Mutating a minibinder against a Clostridium HigA2-like protein

The target is a HigA2-like helix-turn-helix domain-containing protein from Clostridium.

Target sequence: MKNTNLISMIELSGKDDADFKIGAFLQVLLEYHSISAETIALMSGVSEKEVVYLLETPKLVSLESKYKISKTVMSVRFLFKELES

Starting binder sequence: RRPPRISEREFEQFVEAPAKAFDPEEVAERLTGRVDEEVVRDFLETFRSIAENADSLAEKGLLSADGLARIRRNGRRGRRELRRALRRLARRSR

The predicted pose of the binder on its target:
């Protein structure tokens, strides 16, 4: 229920903020799917600090690290897709 | 084995184009023509790597038993779709 509304808000939030969109997808994984920032960092090959910065202050994260984290987030979203929805 | 370089515009496309996609083939389709083919391939390989390494993460306590079960269930389907996407990408390169 709330996951659907959060995704809708992401789609309506604005077209020029990829940092915000990827941060929101990441937040869904952390809060609703119980995947830690440490796990995301290990999957992505980045530091846990960079994952946390992407949520808080994405301008401090290099483009390379943002891409590495984004690949993981998009992959994990698909792998954790709920079967009944 | 070099990671592809990605521009800011390609990063924006990588986040935006497949936002509603729910399988690897659809992701590849939505990104084709918007990012370099190496970026598409890199994503598909990343998906495969995560699905294949889920057991290791669970052994380290970094992934719950429920998370492992979900990845195993969806990873099998995703690997079949990944294989199709990679074949389609390879034929287009010829």
């Amino acid at each position: 229920m709330k996951n659907t509304n959060l995704i809708s808000m992401i789609e309506l939030s604005g077209k020029d903020d990829a940092d915000f969109k990827i941060g929101a997808f990441l937040q869904v994984l952390l809060e609703y799917h119980s995947i830690s920032a440490e796990t995301i960092a290990l999957m992505s090959g980045v530091s846990e600090k960079e994952v946390v910065y992407l949520l808080e202050t994405p301008k401090l994260v290099s483009l390379e690290s943002k891409y590495k984290i984004s690949k993981t987030v998009m992959s994990v979203r698909f792998l954790f897709k709920e079967l009944e929805s | 084995r070099r990671p592809p370089r990605i521009s800011e515009r390609e990063f924006e496309q990588f986040v935006e184009a497949p936002a509603k996609a729910f399988d690897p083939e659809e992701v590849a389709e939505r990104l084709t023509g918007r990012v370099d083919e190496e970026v598409v391939r890199d994503f598909l390989e990343t998906f495969r790597s995560i699905a294949e390494n889920a057991d290791s993460l669970a052994e380290k306590g970094l992934l719950s038993a429920d998370g492992l079960a979900r990845i195993r269930r969806n990873g099998r389907r995703g690997r079949r779709e990944l294989r199709r996407a990679l074949r389609r990408l390879a034929r287009r390169s010829r």

All structures and binding effects described here are computed rather than measured.

Round 1 applies A19Y/D23I/P24I/R70Y to the starting binder, the first parent sequence. Binder A19 makes a backbone hydrogen bond to target R77, D23 and P24 lie by target F78, and R70 meets target H33 and F80. Is the variant expected to bind less well than the parent?

Result: Yes, far weaker binding is predicted, and the parent stays. The variant cannot be placed reliably on the target, so no mutation can be singled out.

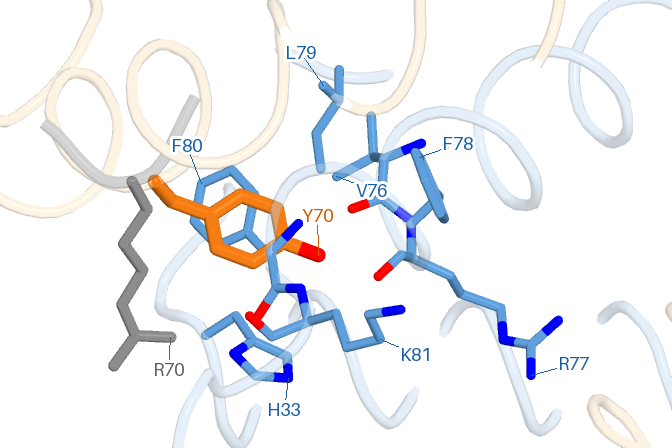
R70Y overlaid on the parent pose near target H33 and F80, with the old side chain gray, the new one orange and target residues blue. Here and below, any dashes link polar atoms that lie close in one sampled model; the text follows the consensus of the predictions, so the two can differ.

Round 2 tries D23Y/P24M/D42W/I71L. Binder D23 and P24 adjoin target F78, D42 hydrogen-bonds to target Y67 and salt-bridges target K71, and I71 touches target L79 and F80. Is this an improvement or a regression?

Result: A large predicted regression. No dependable bound structure emerges to explain it.

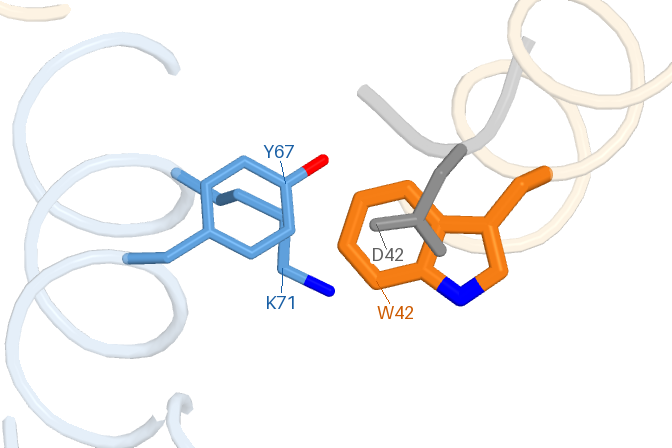
D42W overlaid on the parent pose, beside target Y67 and K71.

Round 3 tries F22Y/V39L/F43H/R70K. Binder F22 makes a backbone hydrogen bond to target K81, while V39, F43 and R70 rest against target Y67, M74 and F80, respectively. Is the binder likely to become stickier?

Result: No, it is predicted to be far less sticky. Its placement is too uncertain to reveal why.

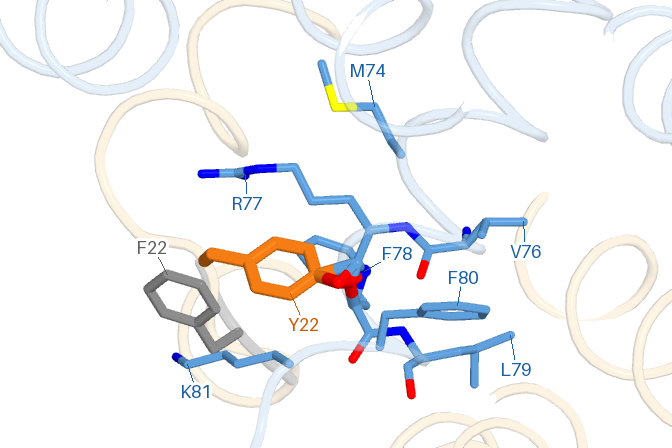
F22Y with target F78 and K81.

Round 4 tries A19L in helix 1, where alanine offers only its backbone hydrogen bond to target R77. If built, would this variant beat the parent sequence?

Result: Probably not; they are predicted to be even, and the parent stays. Leucine reaches target K21 and F25, but binder E8 and E12 lose contacts, perhaps cancelling the gain.

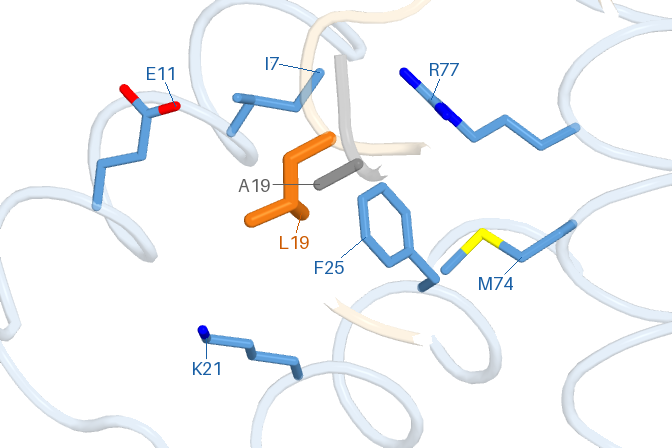
A19L with target K21, F25 and R77.

Round 5 tries F14L/K20R/F22V/P24K. Binder F14 nestles among target Y67, S70, K71 and M74, K20 has no lasting partner, and F22 and P24 meet target K81 and F78. Would this variant be preferred?

Result: No, the parent is predicted to bind far better. Without a reliable complex, the cause remains open.

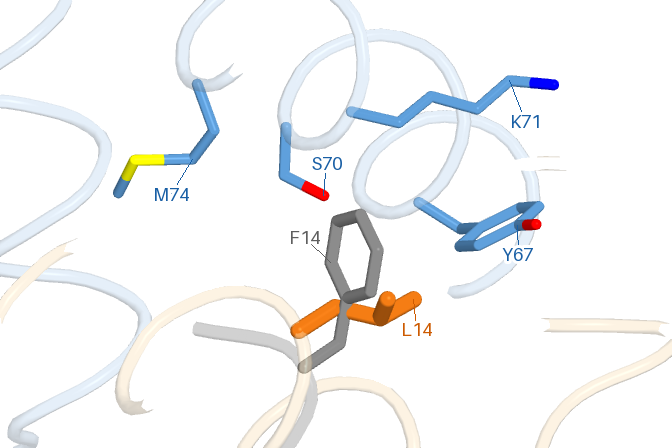
F14L with target Y67, S70, K71 and M74.

Round 6 tries V39I/N53R/G67N/N74G in helices 3 and 4. Binder V39 touches target Y67, N53 lacks a steady partner, G67 grazes target F80, and N74 hydrogen-bonds to the backbone of target L79 and K81. Is the variant expected to bind less well than the parent?

Result: No, better binding is predicted, and this becomes the parent sequence. I39 adds a backbone hydrogen bond to target Y67, R53 bonds to the target backbone at L42 and M43, and N67 does so at target H33. Together these may outweigh the lost N74 bonds.

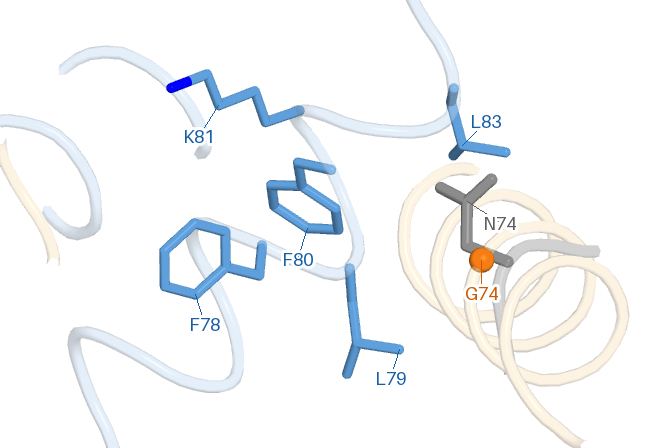
N74G with target L79 and K81.

Round 7 tries E8K/I39T/L57H/I71A. Binder E8 grazes target L63, I39 meets target Y67, L57 covers target M43, and I71 touches target L79 and F80. Is this an improvement or a regression?

Result: A large predicted regression. The binder shifts, H57 leaves target M43, and A71 meets target L83 instead. Losing hydrophobic bulk plausibly loosens the fit.

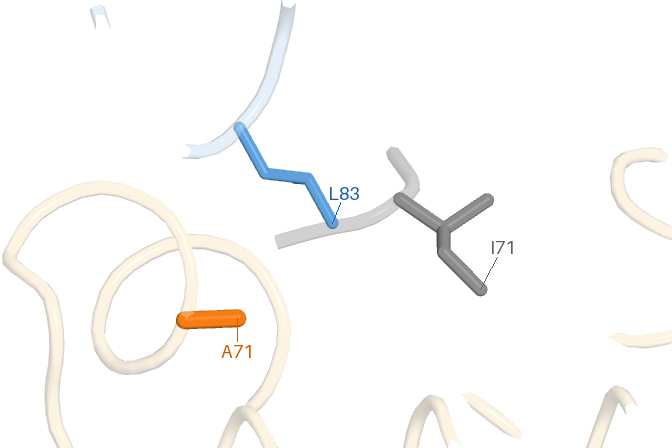
I71A near target L83, with the old binder overlaid on the new pose.

Round 8 tries F11Y in helix 1, where the ring sits among target A18, L63, K66 and Y67. Is it likely to make the binder stickier?

Result: No, predicted binding is about unchanged, and the parent stays. Tyrosine keeps those contacts and hydrogen-bonds to target D19, which may only repay the cost of taking its hydroxyl out of water.

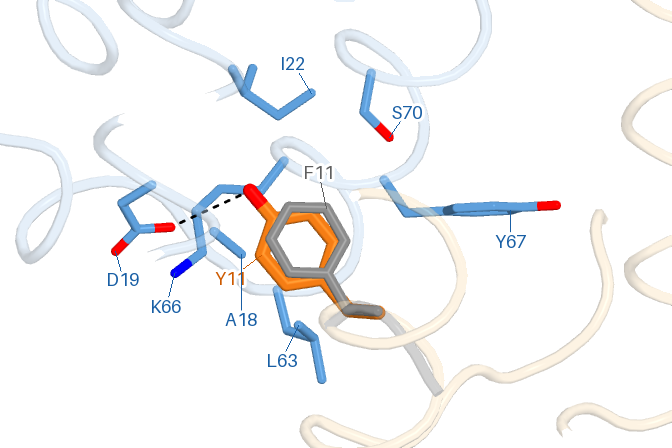
F11Y with target A18, D19 and Y67.

Round 9 tries P18K in helix 1. The proline lies against target M74 and F78, with a backbone hydrogen bond to target R77. If built, would this variant beat the parent sequence?

Result: Probably not; it is predicted to fall far short. Lysine still touches target M74 but loses target F78 and brings its positive charge near target R77, suggesting repulsion.

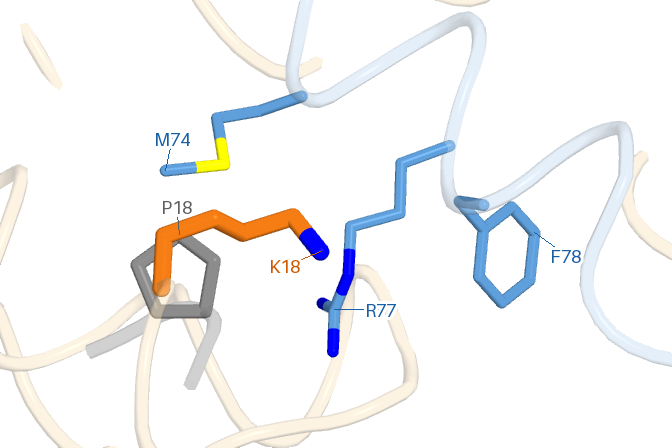
P18K with target M74, R77 and F78.

Round 10 tries A19F/F47H/N67Y/G75A. Binder A19 and G75 only brush the target, F47 spans target S75, F78 and L79, and N67 meets target H33 and F80. Would this variant be preferred?

Result: No, the parent is predicted to bind better. F19 gains target I10, K21 and F25, but H47 retains only target S75. A polar ring may suit that hydrophobic patch poorly, though its effect is not isolated.

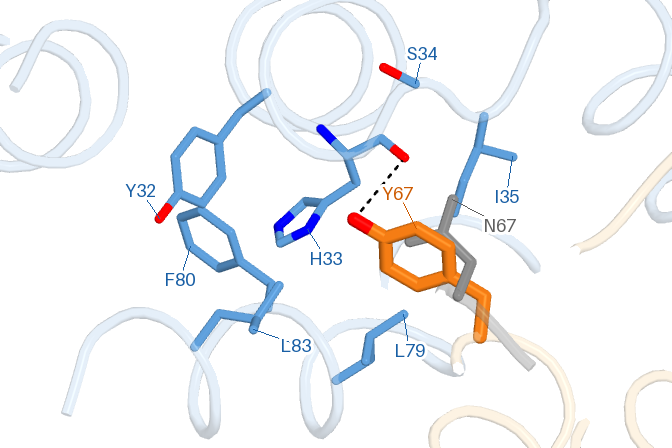
N67Y with target H33, L79 and F80.

Round 11 tries A19L on the current parent sequence, where alanine only grazes target E11 and R77. Is the variant expected to bind less well than the parent?

Result: No, better binding is predicted, and A19L is carried forward. Leucine lies against target K21 and F25 and makes a backbone hydrogen bond to target R77. The same contacts brought no gain in round 4, so their value apparently depends on the rest of the binder.

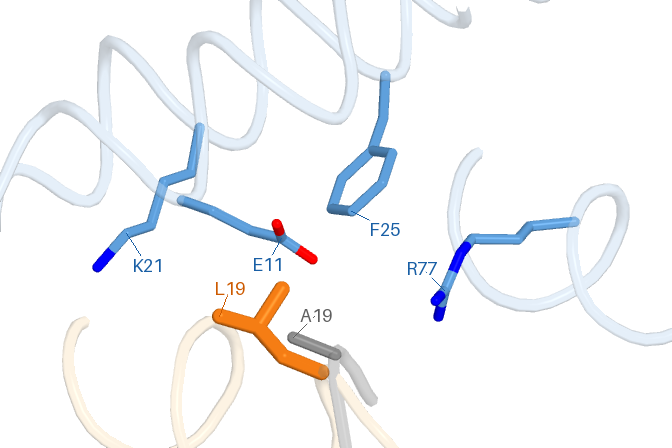
A19L with target E11, K21, F25 and R77.

Round 12 tries F14W/F22V/R70W/R73H. Binder F14 touches target Y67, S70 and K71, F22 grazes target F78, R70 hydrogen-bonds to target H33, and R73 has no steady partner. Is this an improvement or a regression?

Result: A large predicted regression. W70 loses the bond to target H33, yet W14 gains one to target S70 and H73 reaches target L83. The contacts do not explain so large a drop.

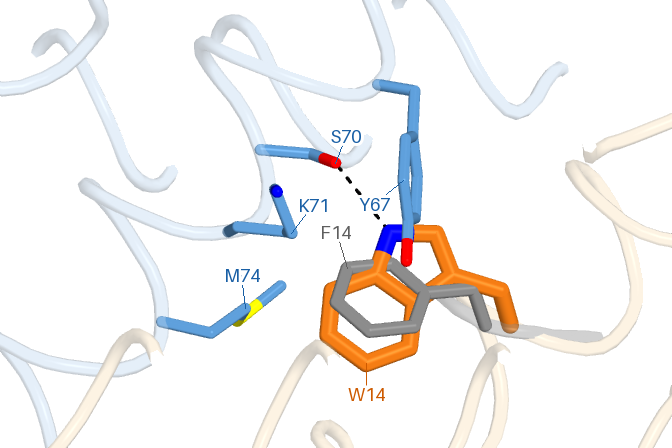
F14W with target Y67, S70 and K71.

Round 13 tries F11Y with binder L19 now present. The phenylalanine still sits among target A18, L63, K66 and Y67. Is the binder likely to become stickier?

Result: No, little change is predicted, and the parent stays. The hydrogen bond to target D19 returns, again without evident benefit.

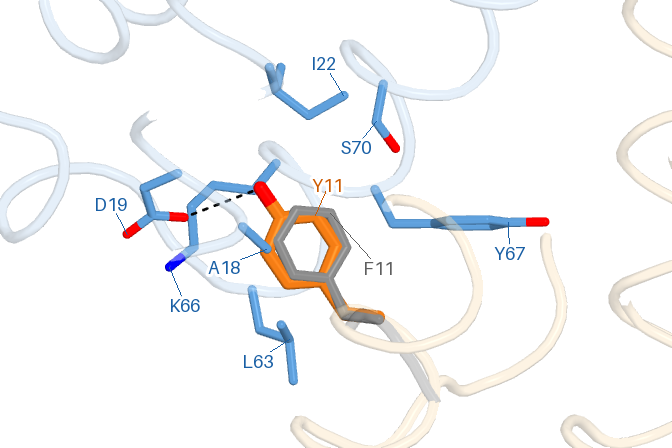
F11Y with target D19, L63 and K66.

Round 14 tries P3T/F11Y/A51V/L62Y. Binder P3 touches target Y67 and K68, F11 occupies the same pocket, A51 has no steady contact, and loop residue L62 meets target E38, T39 and L42. If built, would this variant beat the parent sequence?

Result: Most likely yes, by prediction, and all four mutations are kept. V51 reaches target L79, and Y62 adds packing against target T39. Since F11Y alone is neutral, this extra packing is a likelier explanation than the bond to target D19.

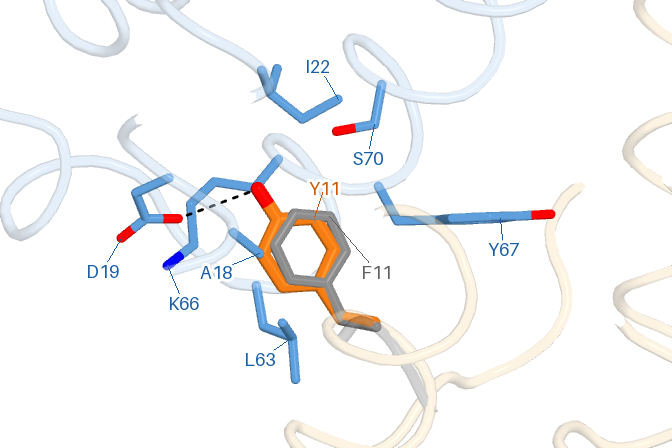
F11Y with target A18, D19 and L63.

Round 15 tries R70T in helix 4. The arginine hydrogen-bonds to target H33 and leans on target F80. Would this variant be preferred?

Result: No; neither is predicted to bind better, so the parent stays. Threonine gives up the bond but touches target F80 and L83, seemingly an even trade.

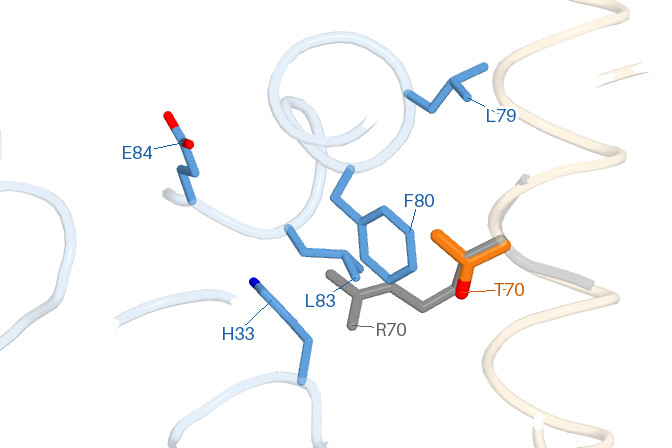
R70T with target H33, F80 and L83.

Round 16 tries T3Y/I50Y/I71W/R77N. Binder T3 touches target Y67 and K68, I50 meets target T72 and V76, I71 meets target F80, and binder R77 grazes target E82. Is the variant expected to bind less well than the parent?

Result: Yes, weaker binding is predicted. Y50 gains hydrogen bonds and W71 spreads across target M43, V76, L79 and F80, but binder D42 and F43 lose some packing. The large rings may crowd the interface.

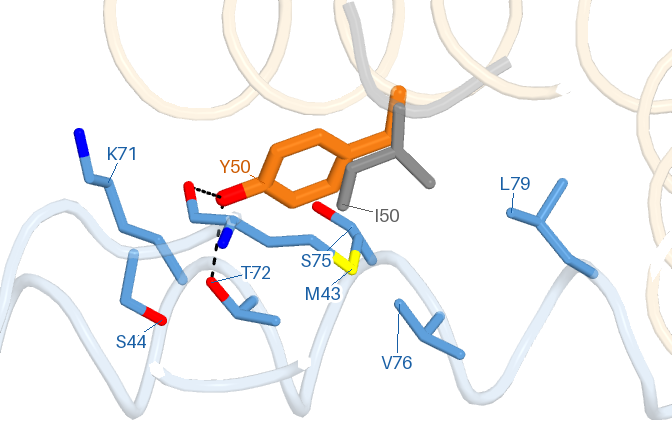
I50Y with target M43, T72 and S75.

Round 17 tries P4S/E8A/F22L/R53I. Binder P4 and E8 touch target Y67 and L63, respectively, F22 grazes target F78 and K81, and R53 bonds to the backbone of target L42. Is this an improvement or a regression?

Result: A predicted regression. I53 loses that bond, and both S4 and T3 leave target Y67. These losses may outweigh the new backbone bond from L22 to target K81.

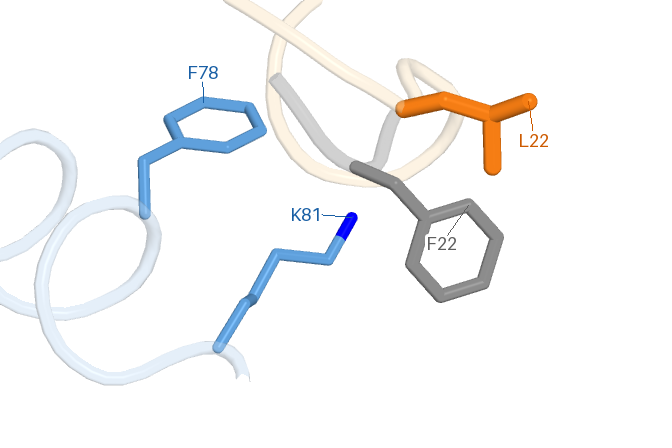
F22L with target F78 and K81.

Round 18 tries P18V/P24L/D42S/R70T. Binder P18 now only brushes the target, P24 has no steady contact, D42 bonds to target Y67 and K71, and R70 meets target H33 and F80. Is the binder likely to become stickier?

Result: Yes, it is predicted to be stickier, and becomes the parent sequence. V18 rests on target M74 and L24 on target F78, while S42 replaces the salt bridge to target K71 with a hydrogen bond. R70T alone is neutral, so the added hydrophobic contact is a plausible cause.

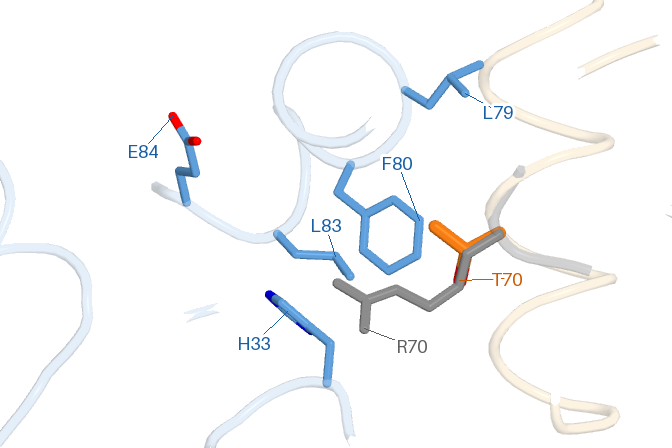
R70T with target H33, L79, F80 and L83.

Round 19 tries L24K in helix 2, where leucine lies against target F78. If built, would this variant beat the parent sequence?

Result: Probably not; it is predicted to fall far short. Lysine leaves that ring and only grazes target K81, suggesting that a positive charge is a poor substitute for nonpolar packing here.

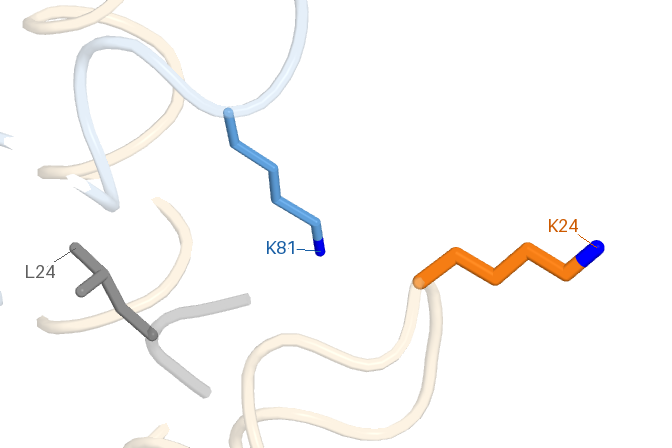
L24K near target K81, with the old binder overlaid on the new pose.

The best design comes from round 18 and is predicted to bind far better than the start. It carries P3T/F11Y/P18V/A19L/P24L/V39I/D42S/A51V/N53R/L62Y/G67N/R70T/N74G.

Final sequence: RRTPRISEREYEQFVEAVLKAFDLEEVAERLTGRVDEEIVRSFLETFRSIVERADSLAEKGYLSADNLATIRRGGRRGRRELRRALRRLARRSR

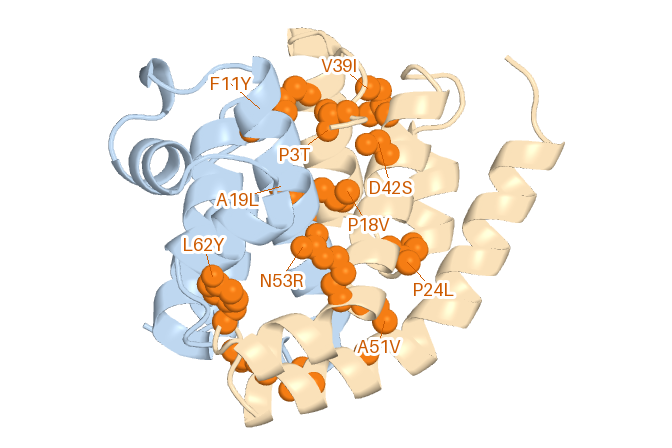
The final complex, with the target pale blue, the binder pale orange and side chains that differ from the start as orange spheres.

What does this target want from a binder? The predictions favor nonpolar cover along the target helix carrying Y67, M74, F78, L79 and F80. The best design supplies it with aromatic rings at binder positions 11, 14, 43 and 47 and medium aliphatic side chains at 18, 24, 39, 50, 51 and 71. Leucine at binder 19 extends the cover to target K21 and F25, and is the only mutation to improve predicted binding alone, in one of two backgrounds.

Around target H33 to M43, the favored design combines packing from binder L57 and Y62 with hydrogen bonds from binder R53 and N67 to the target backbone. Binder position 11 accepts phenylalanine or tyrosine, and 70 accepts arginine or threonine.

The predictions most clearly disfavor lysine at binder 18 or 24, near target R77 and K81. Less certainly, because those mutations come in groups, they disfavor histidine at binder 47 or 57 and bulky rings at 50 and 71.